A tryptophan on a helix, with tyrosines and arginines around it, marks this site on a peptidase M48 domain-containing protein from Pseudomonadota.

Target sequence: MNKAIQHLSLCIALSISFNAYAFDLNLNNLNVDKLISIAKKTQDLKPVDEKAEFEIGSGVAANLLGAAPLVKDEKLQAYVNRLGWWLALQTERPDIPWHFGVLDSDGINAFAAPGGYVFITRGLLLHLRSEAELAGVLSHEISHVLKKHHLMAIQKSAQTGIMADVASMAVEGNQNSELAKKAIGAGTELYSRGLDKDDEFEADRMGVVIAARAGYDPYGLPAVLQTLEAMNADDSNLALMFKTHPAPQKRLELLDAAMTGTLERYATQVEGEERFVKVVGDYAKK

Starting minibinder: MKIKNKNKFKIFSKKVKENYHELFDADLDGDEEKVKEVLKKIKKENEDSDDNEEIFEFFEKFLK

Co-folded model of the target and the binder:
Amino acid sequence: MNKAIQHLSLCIALSISFNAYAFDLNLNNLNVDKLISIAKKTQDLKPVDEKAEFEIGSGVAANLLGAAPLVKDEKLQAYVNRLGWWLALQTERPDIPWHFGVLDSDGINAFAAPGGYVFITRGLLLHLRSEAELAGVLSHEISHVLKKHHLMAIQKSAQTGIMADVASMAVEGNQNSELAKKAIGAGTELYSRGLDKDDEFEADRMGVVIAARAGYDPYGLPAVLQTLEAMNADDSNLALMFKTHPAPQKRLELLDAAMTGTLERYATQVEGEERFVKVVGDYAKK
Amino acid sequence: MKIKNKNKFKIFSKKVKENYHELFDADLDGDEEKVKEVLKKIKKENEDSDDNEEIFEFFEKFLK
């Protein structure tokens, strides 16, 4: 690879990605030895330790924020974070540093990154009608973090490309900022491809349970899926959602089967429409 | 925040869920005096519970 061309491409990606002010990518944050160890495994994927999980996830989150920054509305961001923290408390991993955010994008989607980063786009948020619906979306994404769906996908990709590059750079010398950018870039690309359907169905099942335990109507997530199903499938704002997630009808069928006889009794729990409309409605009037 | 039973979902009482909503409303309204009142109420209600240290720590962190 031409050195000048590689540096120009990296600098362009860096200027976009490094507007994420919360991360220090100049340090040994990625722990090159650990990345090399993962790449040299030949048979079974092994769990990445918690520190590496956080470092990968914060880098992926930084790339997402470089492409679509947070909505500049402190009350809206606080609202989503308070709800997200309450949902995460209902889980087996309440003590990781959960961060929730609303992305300044009209696209209709939500994202999770390893280590506890969860985002919802403005486009999806504005189609929701209640706090229980928002709780359902966030709980679905929280479930991906709990089950490490994205982390496992990143590890598999790292075995074929990024880990080879990382190992080569470690042999030639320590350039941690360049290694970090490559690992983060590859993790971000995996978000565009989507996850296995079974991972999505698992996140749906776990998400409705989390919402119910938190005291919300667990039918919030099914209601969101019905909204998505009713929308025009050719809408360009939905393109990434349908590319990266199974069809809403299939998810609804599986959720109905899983929830019938088990979660129906919780349908009278909190919907939270009044608080949701006050916060999100006030934002939307701008 | 430390959780004693990391491998289990938390099961919170109806009262704790009500405290959550009350604190959430007070915080979003910017009502600092109500926030303090609710936190004192949570501390008082948790004096006799084994799980209350973790619950109180969550609510204190909630506002940071």
């Amino acid at each position: 690879m031409n050195k000048a061309i590689q540096h120009l491409s990296l600098c362009i990606a860096l200027s976009i990605s490094f507007n994420a002010y919360a991360f220090d990518l100049n340090l040994n944050n990625l722990n090159v030895d650990k990345l090399i160890s993962i790449a040299k495994k030949t048979q079974d994927l092994k769990p990445v330790d918690e520190k590496a999980e956080f470092e990968i996830g914060s880098g992926v989150a930084a790339n997402l924020l470089g492409a679509a920054p947070l909505v500049k509305d402190e009350k809206l961001q606080a609202y989503v974070n308070r709800l997200g923290w309450w949902l995460a408390l209902q889980t087996e991993r309440p003590d990781i540093p959960w961060h929730f955010g609303v992305l300044d994008s009209d696209g209709i989607n939500a994202f999770a990154a390893p280590g506890g980063y969860v985002f919802i786009t403005r486009g999806l948020l504005l189609h929701l009608r209640s706090e229980a619906e928002l709780a359902g979306v966030l709980s679905h994404e929280i479930s991906h973090v709990l089950k490490k769906h994205h982390l496992m996908a990143i590890q598999k990709s790292a075995q074929t490309g990024i880990m080879a590059d990382v190992a080569s750079m470690a042999v030639e010398g320590n350039q941690n900022s360049e290694l970090a950018k490559k690992a983060i870039g590859a993790g971000t690309e995996l978000y565009s491809r989507g996850l296995d359907k079974d991972d999505e169905f698992e996140a749906d099942r776990m998400g409705v349970v989390i919402a119910a335990r938190a005291g919300y109507d667990p039918y919030g997530l099914p209601a969101v899926l019905q909204t998505l199903e009713a929308m025009n499938a050719d809408d360009s704002n939905l393109a990434l959602m349908f590319k990266t997630h199974p069809a809403p009808q299939k998810r609804l069928e599986l959720l109905d089967a899983a929830m019938t006889g088990t979660l129906e009794r919780y349908a009278t729990q909190v919907e939270g429409e009044e608080r949701f409309v006050k916060v999100v409605g006030d934002y939307a009037k701008k | 925040m430390k959780i004693k039973n990391k491998n289990k979902f938390k099961i919170f009482s109806k009262k704790v869920k009500e405290n959550y909503h009350e604190l959430f409303d007070a915080d979003l309204d910017g009502d600092e005096e109500k926030v303090k009142e609710v936190l004192k109420k949570i501390k008082k209600e948790n004096e006799d519970s084994d799980d209350n240290e973790e619950i109180f720590e969550f609510f204190e962190k909630f506002l940071k």

All structures and outcomes here are computed predictions, and none comes from an experiment. Each mutant is made from and compared with the working design, the best so far. Swaps are always in the 64-residue binder, and higher residue numbers belong to the target.

What happens with Lys8Asn, Phe9Glu and Phe12Met in the opening loop, plus Asp25Gln in helix 1? The set is computed to be about neutral and is not kept. Positions 8 and 9 leave the target, Met12 retains Leu89 and Gln90 but loses Trp86, and the salt bridge from Asp25 to Arg275 disappears as the binder shifts. The contacts do not explain why this costs so little.

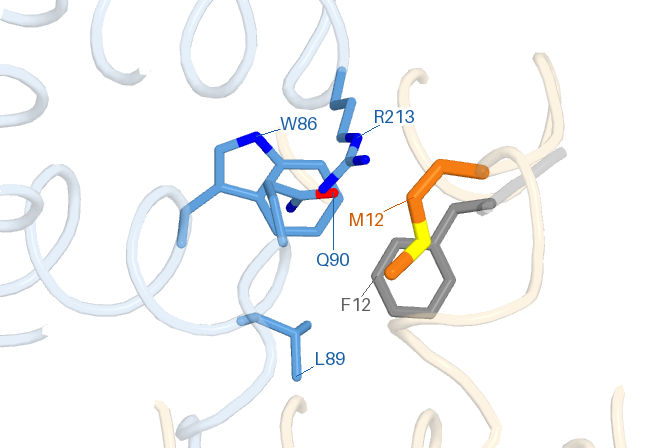
Phe12Met beside target Trp86, Leu89 and Gln90, with the old side chain gray, the new one orange and target residues blue. Here and below, any dashes link polar atoms that lie close in one sampled model; a bond that most other predictions lack is treated as absent in the text.

How does helix 1 take Val16Ala, Tyr20Ala, Phe24His and Asp25Ala? This mutant is computed to be strongly unfavorable and cannot be placed reliably. In the working design, Tyr20 lies against Trp86 and hydrogen-bonds to Tyr216, while Phe24 nestles among Tyr79, Arg82, Leu83 and Arg275. Losing so much nonpolar surface along with a salt bridge probably undermines the helix's footing.

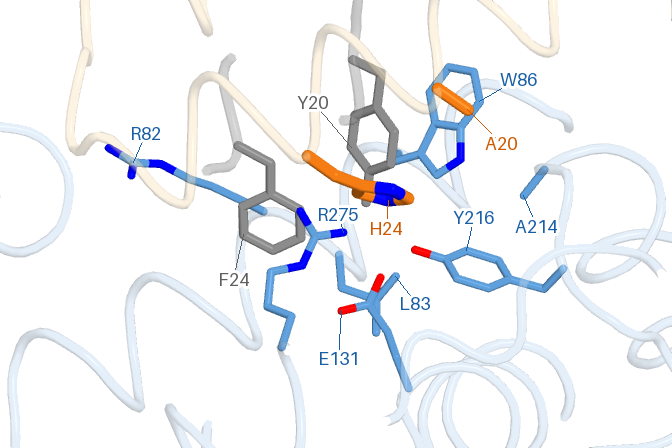
Phe24His and Tyr20Ala with target Arg82, Leu83, Trp86, Tyr216 and Arg275.

What does Ile11Glu do in the loop? Its computed effect is roughly neutral, so the starting design stays. Neither side chain holds a lasting contact with the target, which may be why the added charge matters little.

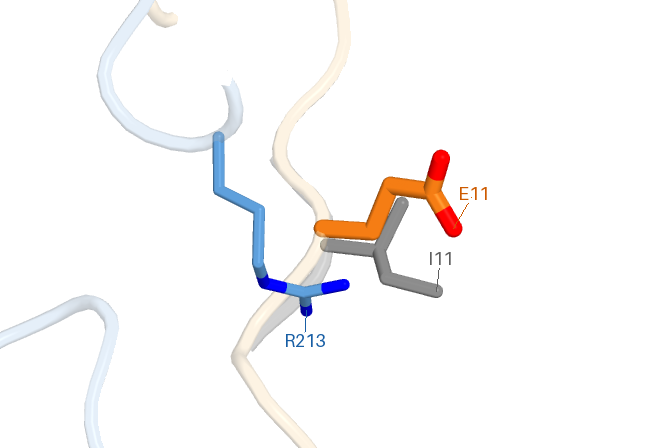
Ile11Glu near target Arg213.

What comes of Ile3Phe in the loop with Phe62Trp in helix 3? The pair is computed to be favorable and enters the working design. Ile3 only grazes Pro94, whereas Phe3 rests on Leu89. Trp62 keeps the contacts with Arg82, adds a hydrogen bond to its backbone and reaches Trp85. An indole offers a broader face and an NH donor that phenylalanine lacks, though either swap could supply the gain.

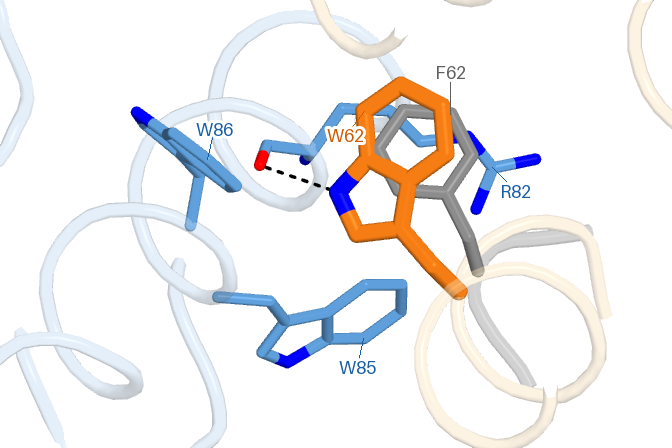
Phe62Trp with target Arg82, Trp85 and Trp86.

How does Tyr20Val fare alone? It is computed to be strongly unfavorable. Valine still touches Trp86 but loses both the packing and the hydrogen bond with Tyr216, and the binder moves. A short, branched side chain apparently cannot span the two target rings.

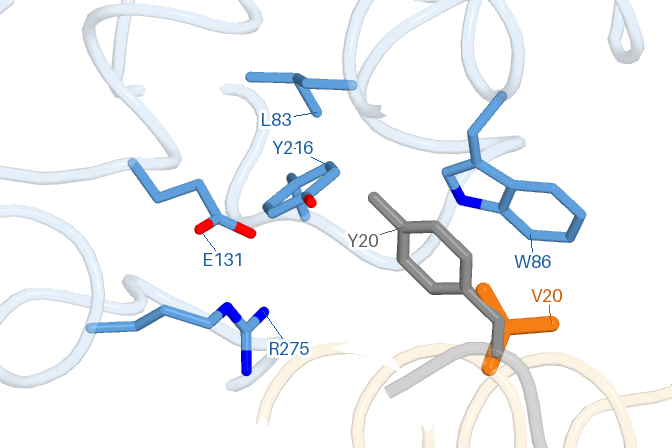
Tyr20Val with target Trp86 and Tyr216.

What about Phe58Tyr and Leu63Met, both in helix 3? Together they are computed to be unfavorable. Phe58 contacts Trp85, Trp86 and Leu89, but in the shifted pose Tyr58 keeps only Leu89. Position 63 also loses its backbone hydrogen bond to Arg82. A hydroxyl may suit this greasy patch poorly, although the two effects cannot be separated.

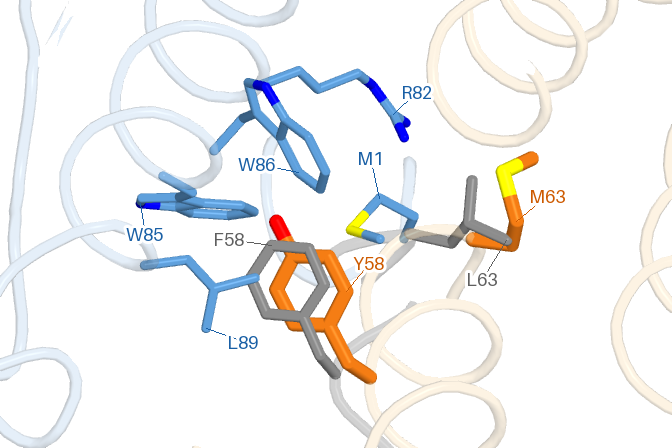
Phe58Tyr and Leu63Met with target Arg82, Trp85, Trp86 and Leu89.

What follows from Asn5Lys, Ile11Glu, His21Phe and Val38Thr? The computed result is favorable, and all four carry forward. In the loop, two previously idle positions engage: Lys5 meets Pro94 and hydrogen-bonds to the Leu89 backbone, despite the like charge of nearby Arg213, and Glu11 leans on that arginine. In helix 1, Phe21 gives up histidine's side-chain hydrogen bond to Arg275 but adds Gly215 to its contacts with Tyr216 and Val270. Position 38, in helix 2, stays off the interface. Binder Met1 and Phe3 also form backbone hydrogen bonds with Trp98 and Pro94, respectively, so a better-seated loop plausibly contributes.

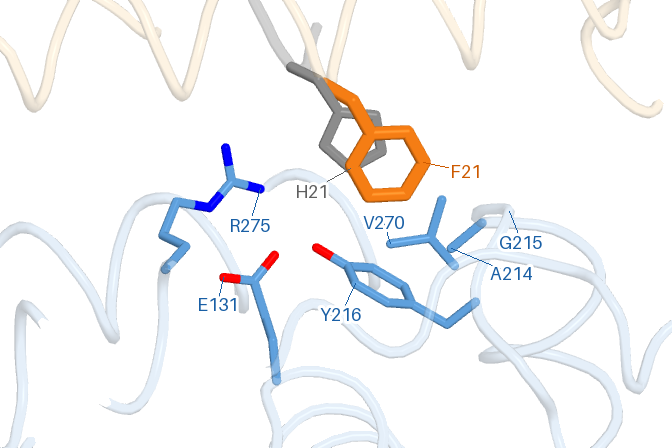
His21Phe with target Gly215, Tyr216, Val270 and Arg275.

Where do Glu11Asp, Phe58Met, Trp62Tyr and Lys64Ser lead? They are computed to be highly unfavorable. The shorter Asp11 scarcely reaches Arg213, Met58 loses Trp85 and Trp86, and Tyr62 lacks the hydrogen bond to the Arg82 backbone. Position 64 remains marginal, while binder Met1 lets go of Trp85 and Trp98. Reduced aromatic contact from helix 3 is one likely cause.

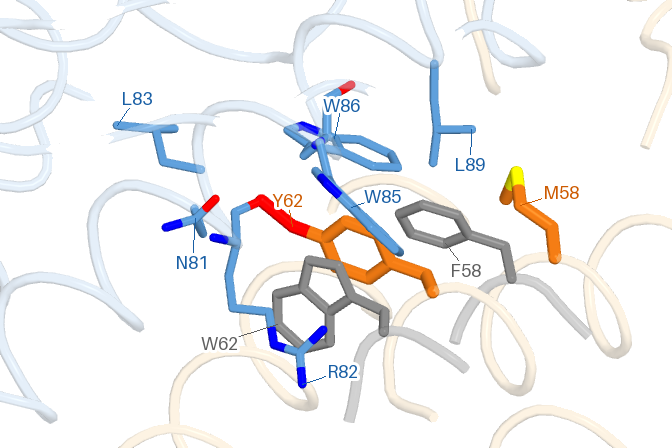
Trp62Tyr and Phe58Met with target Arg82, Trp85, Trp86 and Leu89.

What is the effect of Lys8Val, Phe9Tyr, Tyr20His and Lys64Ser? The combination is computed to be strongly unfavorable. Val8 loses Glu92, Tyr9 lies against Thr91 and Arg213 without the former backbone hydrogen bond, and Ser64 sits clear of the target. His20 keeps Trp86 but loses Tyr216, just as valine does, making it a reasonable suspect.

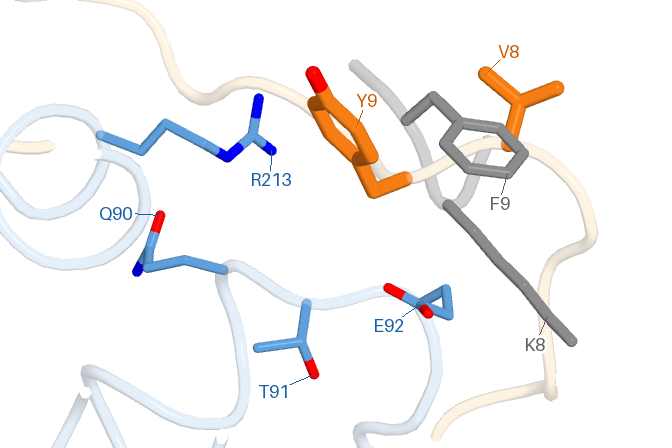
Phe9Tyr and Lys8Val with target Thr91, Glu92 and Arg213.

What does Lys17Thr do in helix 1? This single swap is computed to be very unfavorable. Lysine hydrogen-bonds to the Arg213 backbone, whereas threonine settles against Trp86. The pose changes, and the binder's first two residues lose contacts. Lysine's long reach to that backbone seems to help hold the binder in register.

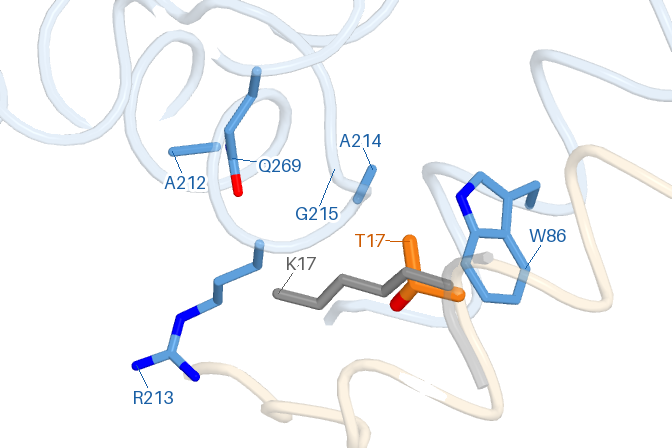
Lys17Thr with target Trp86 and Arg213.

How do Met1Val and Leu63Glu, at opposite ends of the binder, turn out? The computed outcome is strongly unfavorable. Position 1 leaves Trp85 and Trp98 for Arg205, Phe3 loses its backbone pairing with Pro94 and Asp95, and Glu63 no longer contacts Arg82. Both ends lose their hold in a shifted pose, so either swap may be responsible.

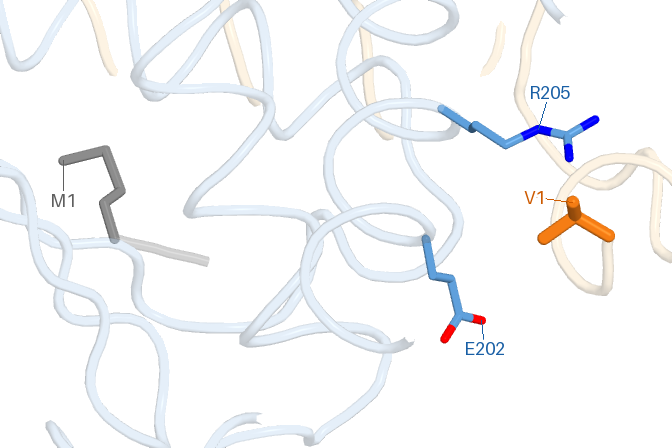
Met1Val near target Glu202 and Arg205, with the old binder laid onto the new pose.

What happens with Asp27Gln in helix 1? It is computed to be favorable and joins the working design. The salt bridge to Arg82 becomes a hydrogen bond accompanied by packing. Elsewhere, Leu28 gains Val279 and Lys5 bonds to the Thr91 backbone. Glutamine's extra length may let it lie along the arginine, repaying the lost charge attraction.

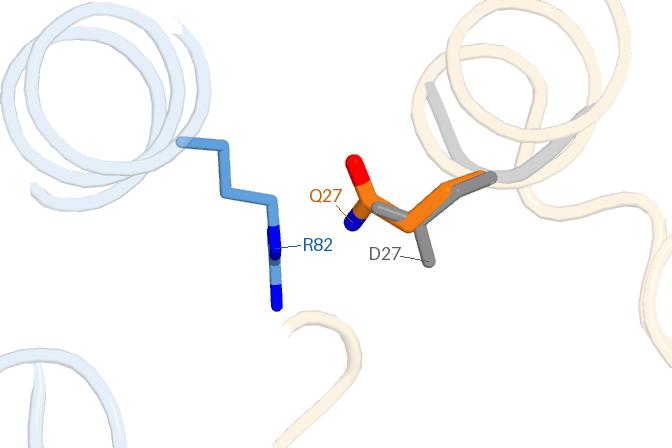
Asp27Gln beside target Arg82.

What results from Met1Phe, Lys5Tyr, Tyr20Leu and Phe24Val? This set is computed to be highly unfavorable, leaving no dependable pose in which to read new contacts. It removes the Lys5 amine and both aromatic rings at positions 20 and 24. Given the Tyr20Val result, losing that tyrosine probably contributes.

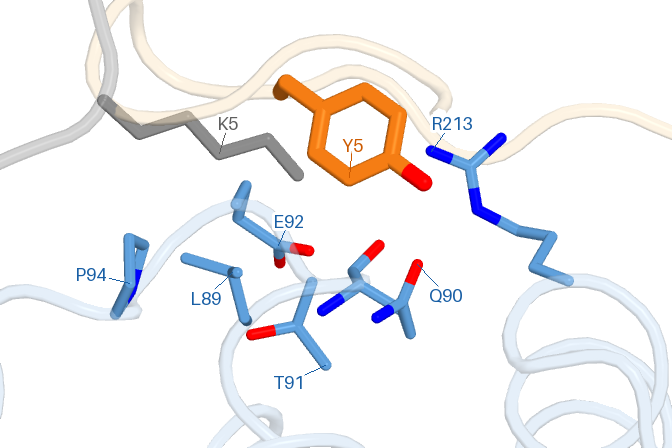
Lys5Tyr laid onto the earlier design's pose, near target Leu89, Thr91 and Pro94.

How do Lys10Tyr, Asp25Leu, Trp62Glu and Lys64Leu perform? They are computed to be strongly unfavorable. The binder shifts, and Tyr10 trades a backbone hydrogen bond to Arg213 for contacts with Thr91, Glu92 and Arg213. Leu25 cannot form the Arg275 salt bridge, Glu62 keeps Trp85 but loses Arg82, and Leu64 is disengaged. The new loop contacts apparently cannot offset these losses and the broken backbone bonds of binder Met1 and Phe3.

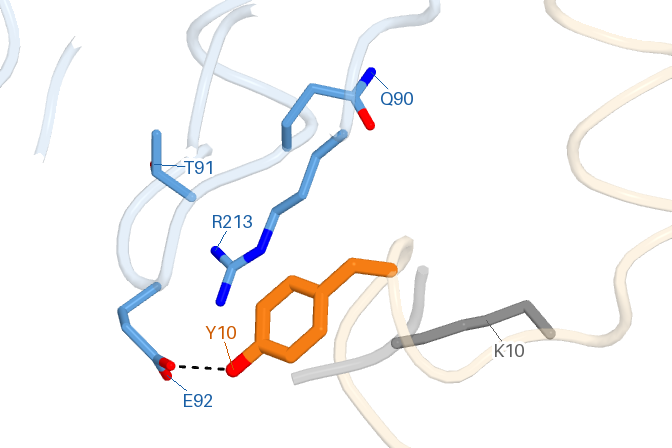
Lys10Tyr with target Thr91, Glu92 and Arg213.

What about Phe12Leu, Lys17Trp, Phe24Tyr and Gln27Tyr? The mutant is computed to be very unfavorable, and its placement is uncertain. It shrinks the loop side chain resting on Leu89 and Gln90 and enlarges three along helix 1. Crowding is possible, as is loss of the bond from Lys17 to Arg213.

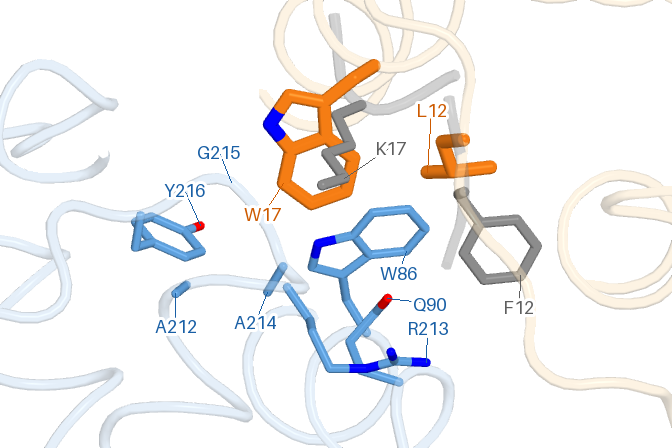
Lys17Trp and Phe12Leu laid onto the earlier design's pose, near target Trp86, Gln90 and Arg213.

What does Phe24Trp do by itself? It is computed to be unfavorable. Tryptophan touches the same residues as phenylalanine, but neighboring Gln27 stops packing against Arg82 and Leu28 loses Tyr79. The larger ring may fit at its neighbors' expense.

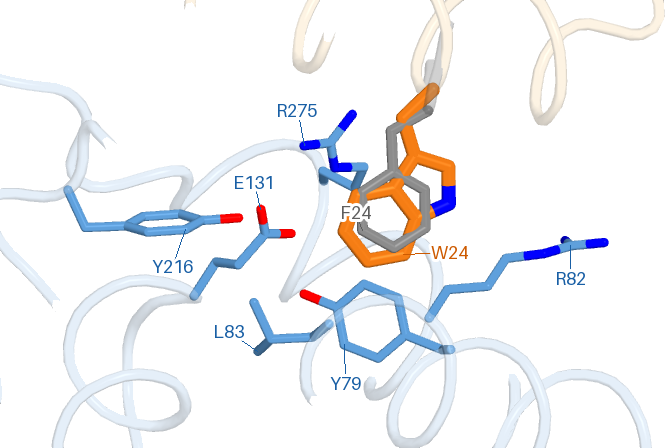
Phe24Trp among target Tyr79, Arg82, Leu83 and Arg275.

The best design overall carries Ile3Phe, Asn5Lys, Ile11Glu, His21Phe, Asp27Gln, Val38Thr and Phe62Trp. It is computed to be far more favorable than the start, with a confidently predicted interface.

Final sequence: MKFKKKNKFKEFSKKVKENYFELFDAQLDGDEEKVKETLKKIKKENEDSDDNEEIFEFFEKWLK

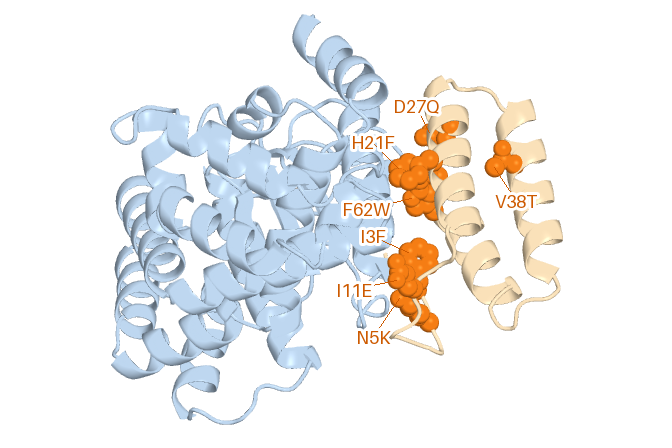
The final complex, with the target pale blue, the binder pale orange and side chains that differ from the start as orange spheres.

Against this target, the predictions favor aromatic packing held in place by long polar side chains. Single swaps give the clearest guidance, all in helix 1: lysine at 17 to reach the Arg213 backbone, tyrosine at 20 to span Trp86 and Tyr216, phenylalanine at 24 beside Tyr79 and Leu83, and glutamine at 27 along Arg82.

Grouped swaps more tentatively support Phe21 against Tyr216, Phe58 and Trp62 around Trp85, and an opening loop in which binder Met1, Phe3 and Lys5 hydrogen-bond to the target's backbone. The predictions argue against shortening positions 17 or 20, enlarging 24, and combinations that loosen helix 3 or the binder's first residues. Nor do they reward an acid simply for sitting near an arginine: at position 27, a neutral side chain that both packs and hydrogen-bonds is preferred.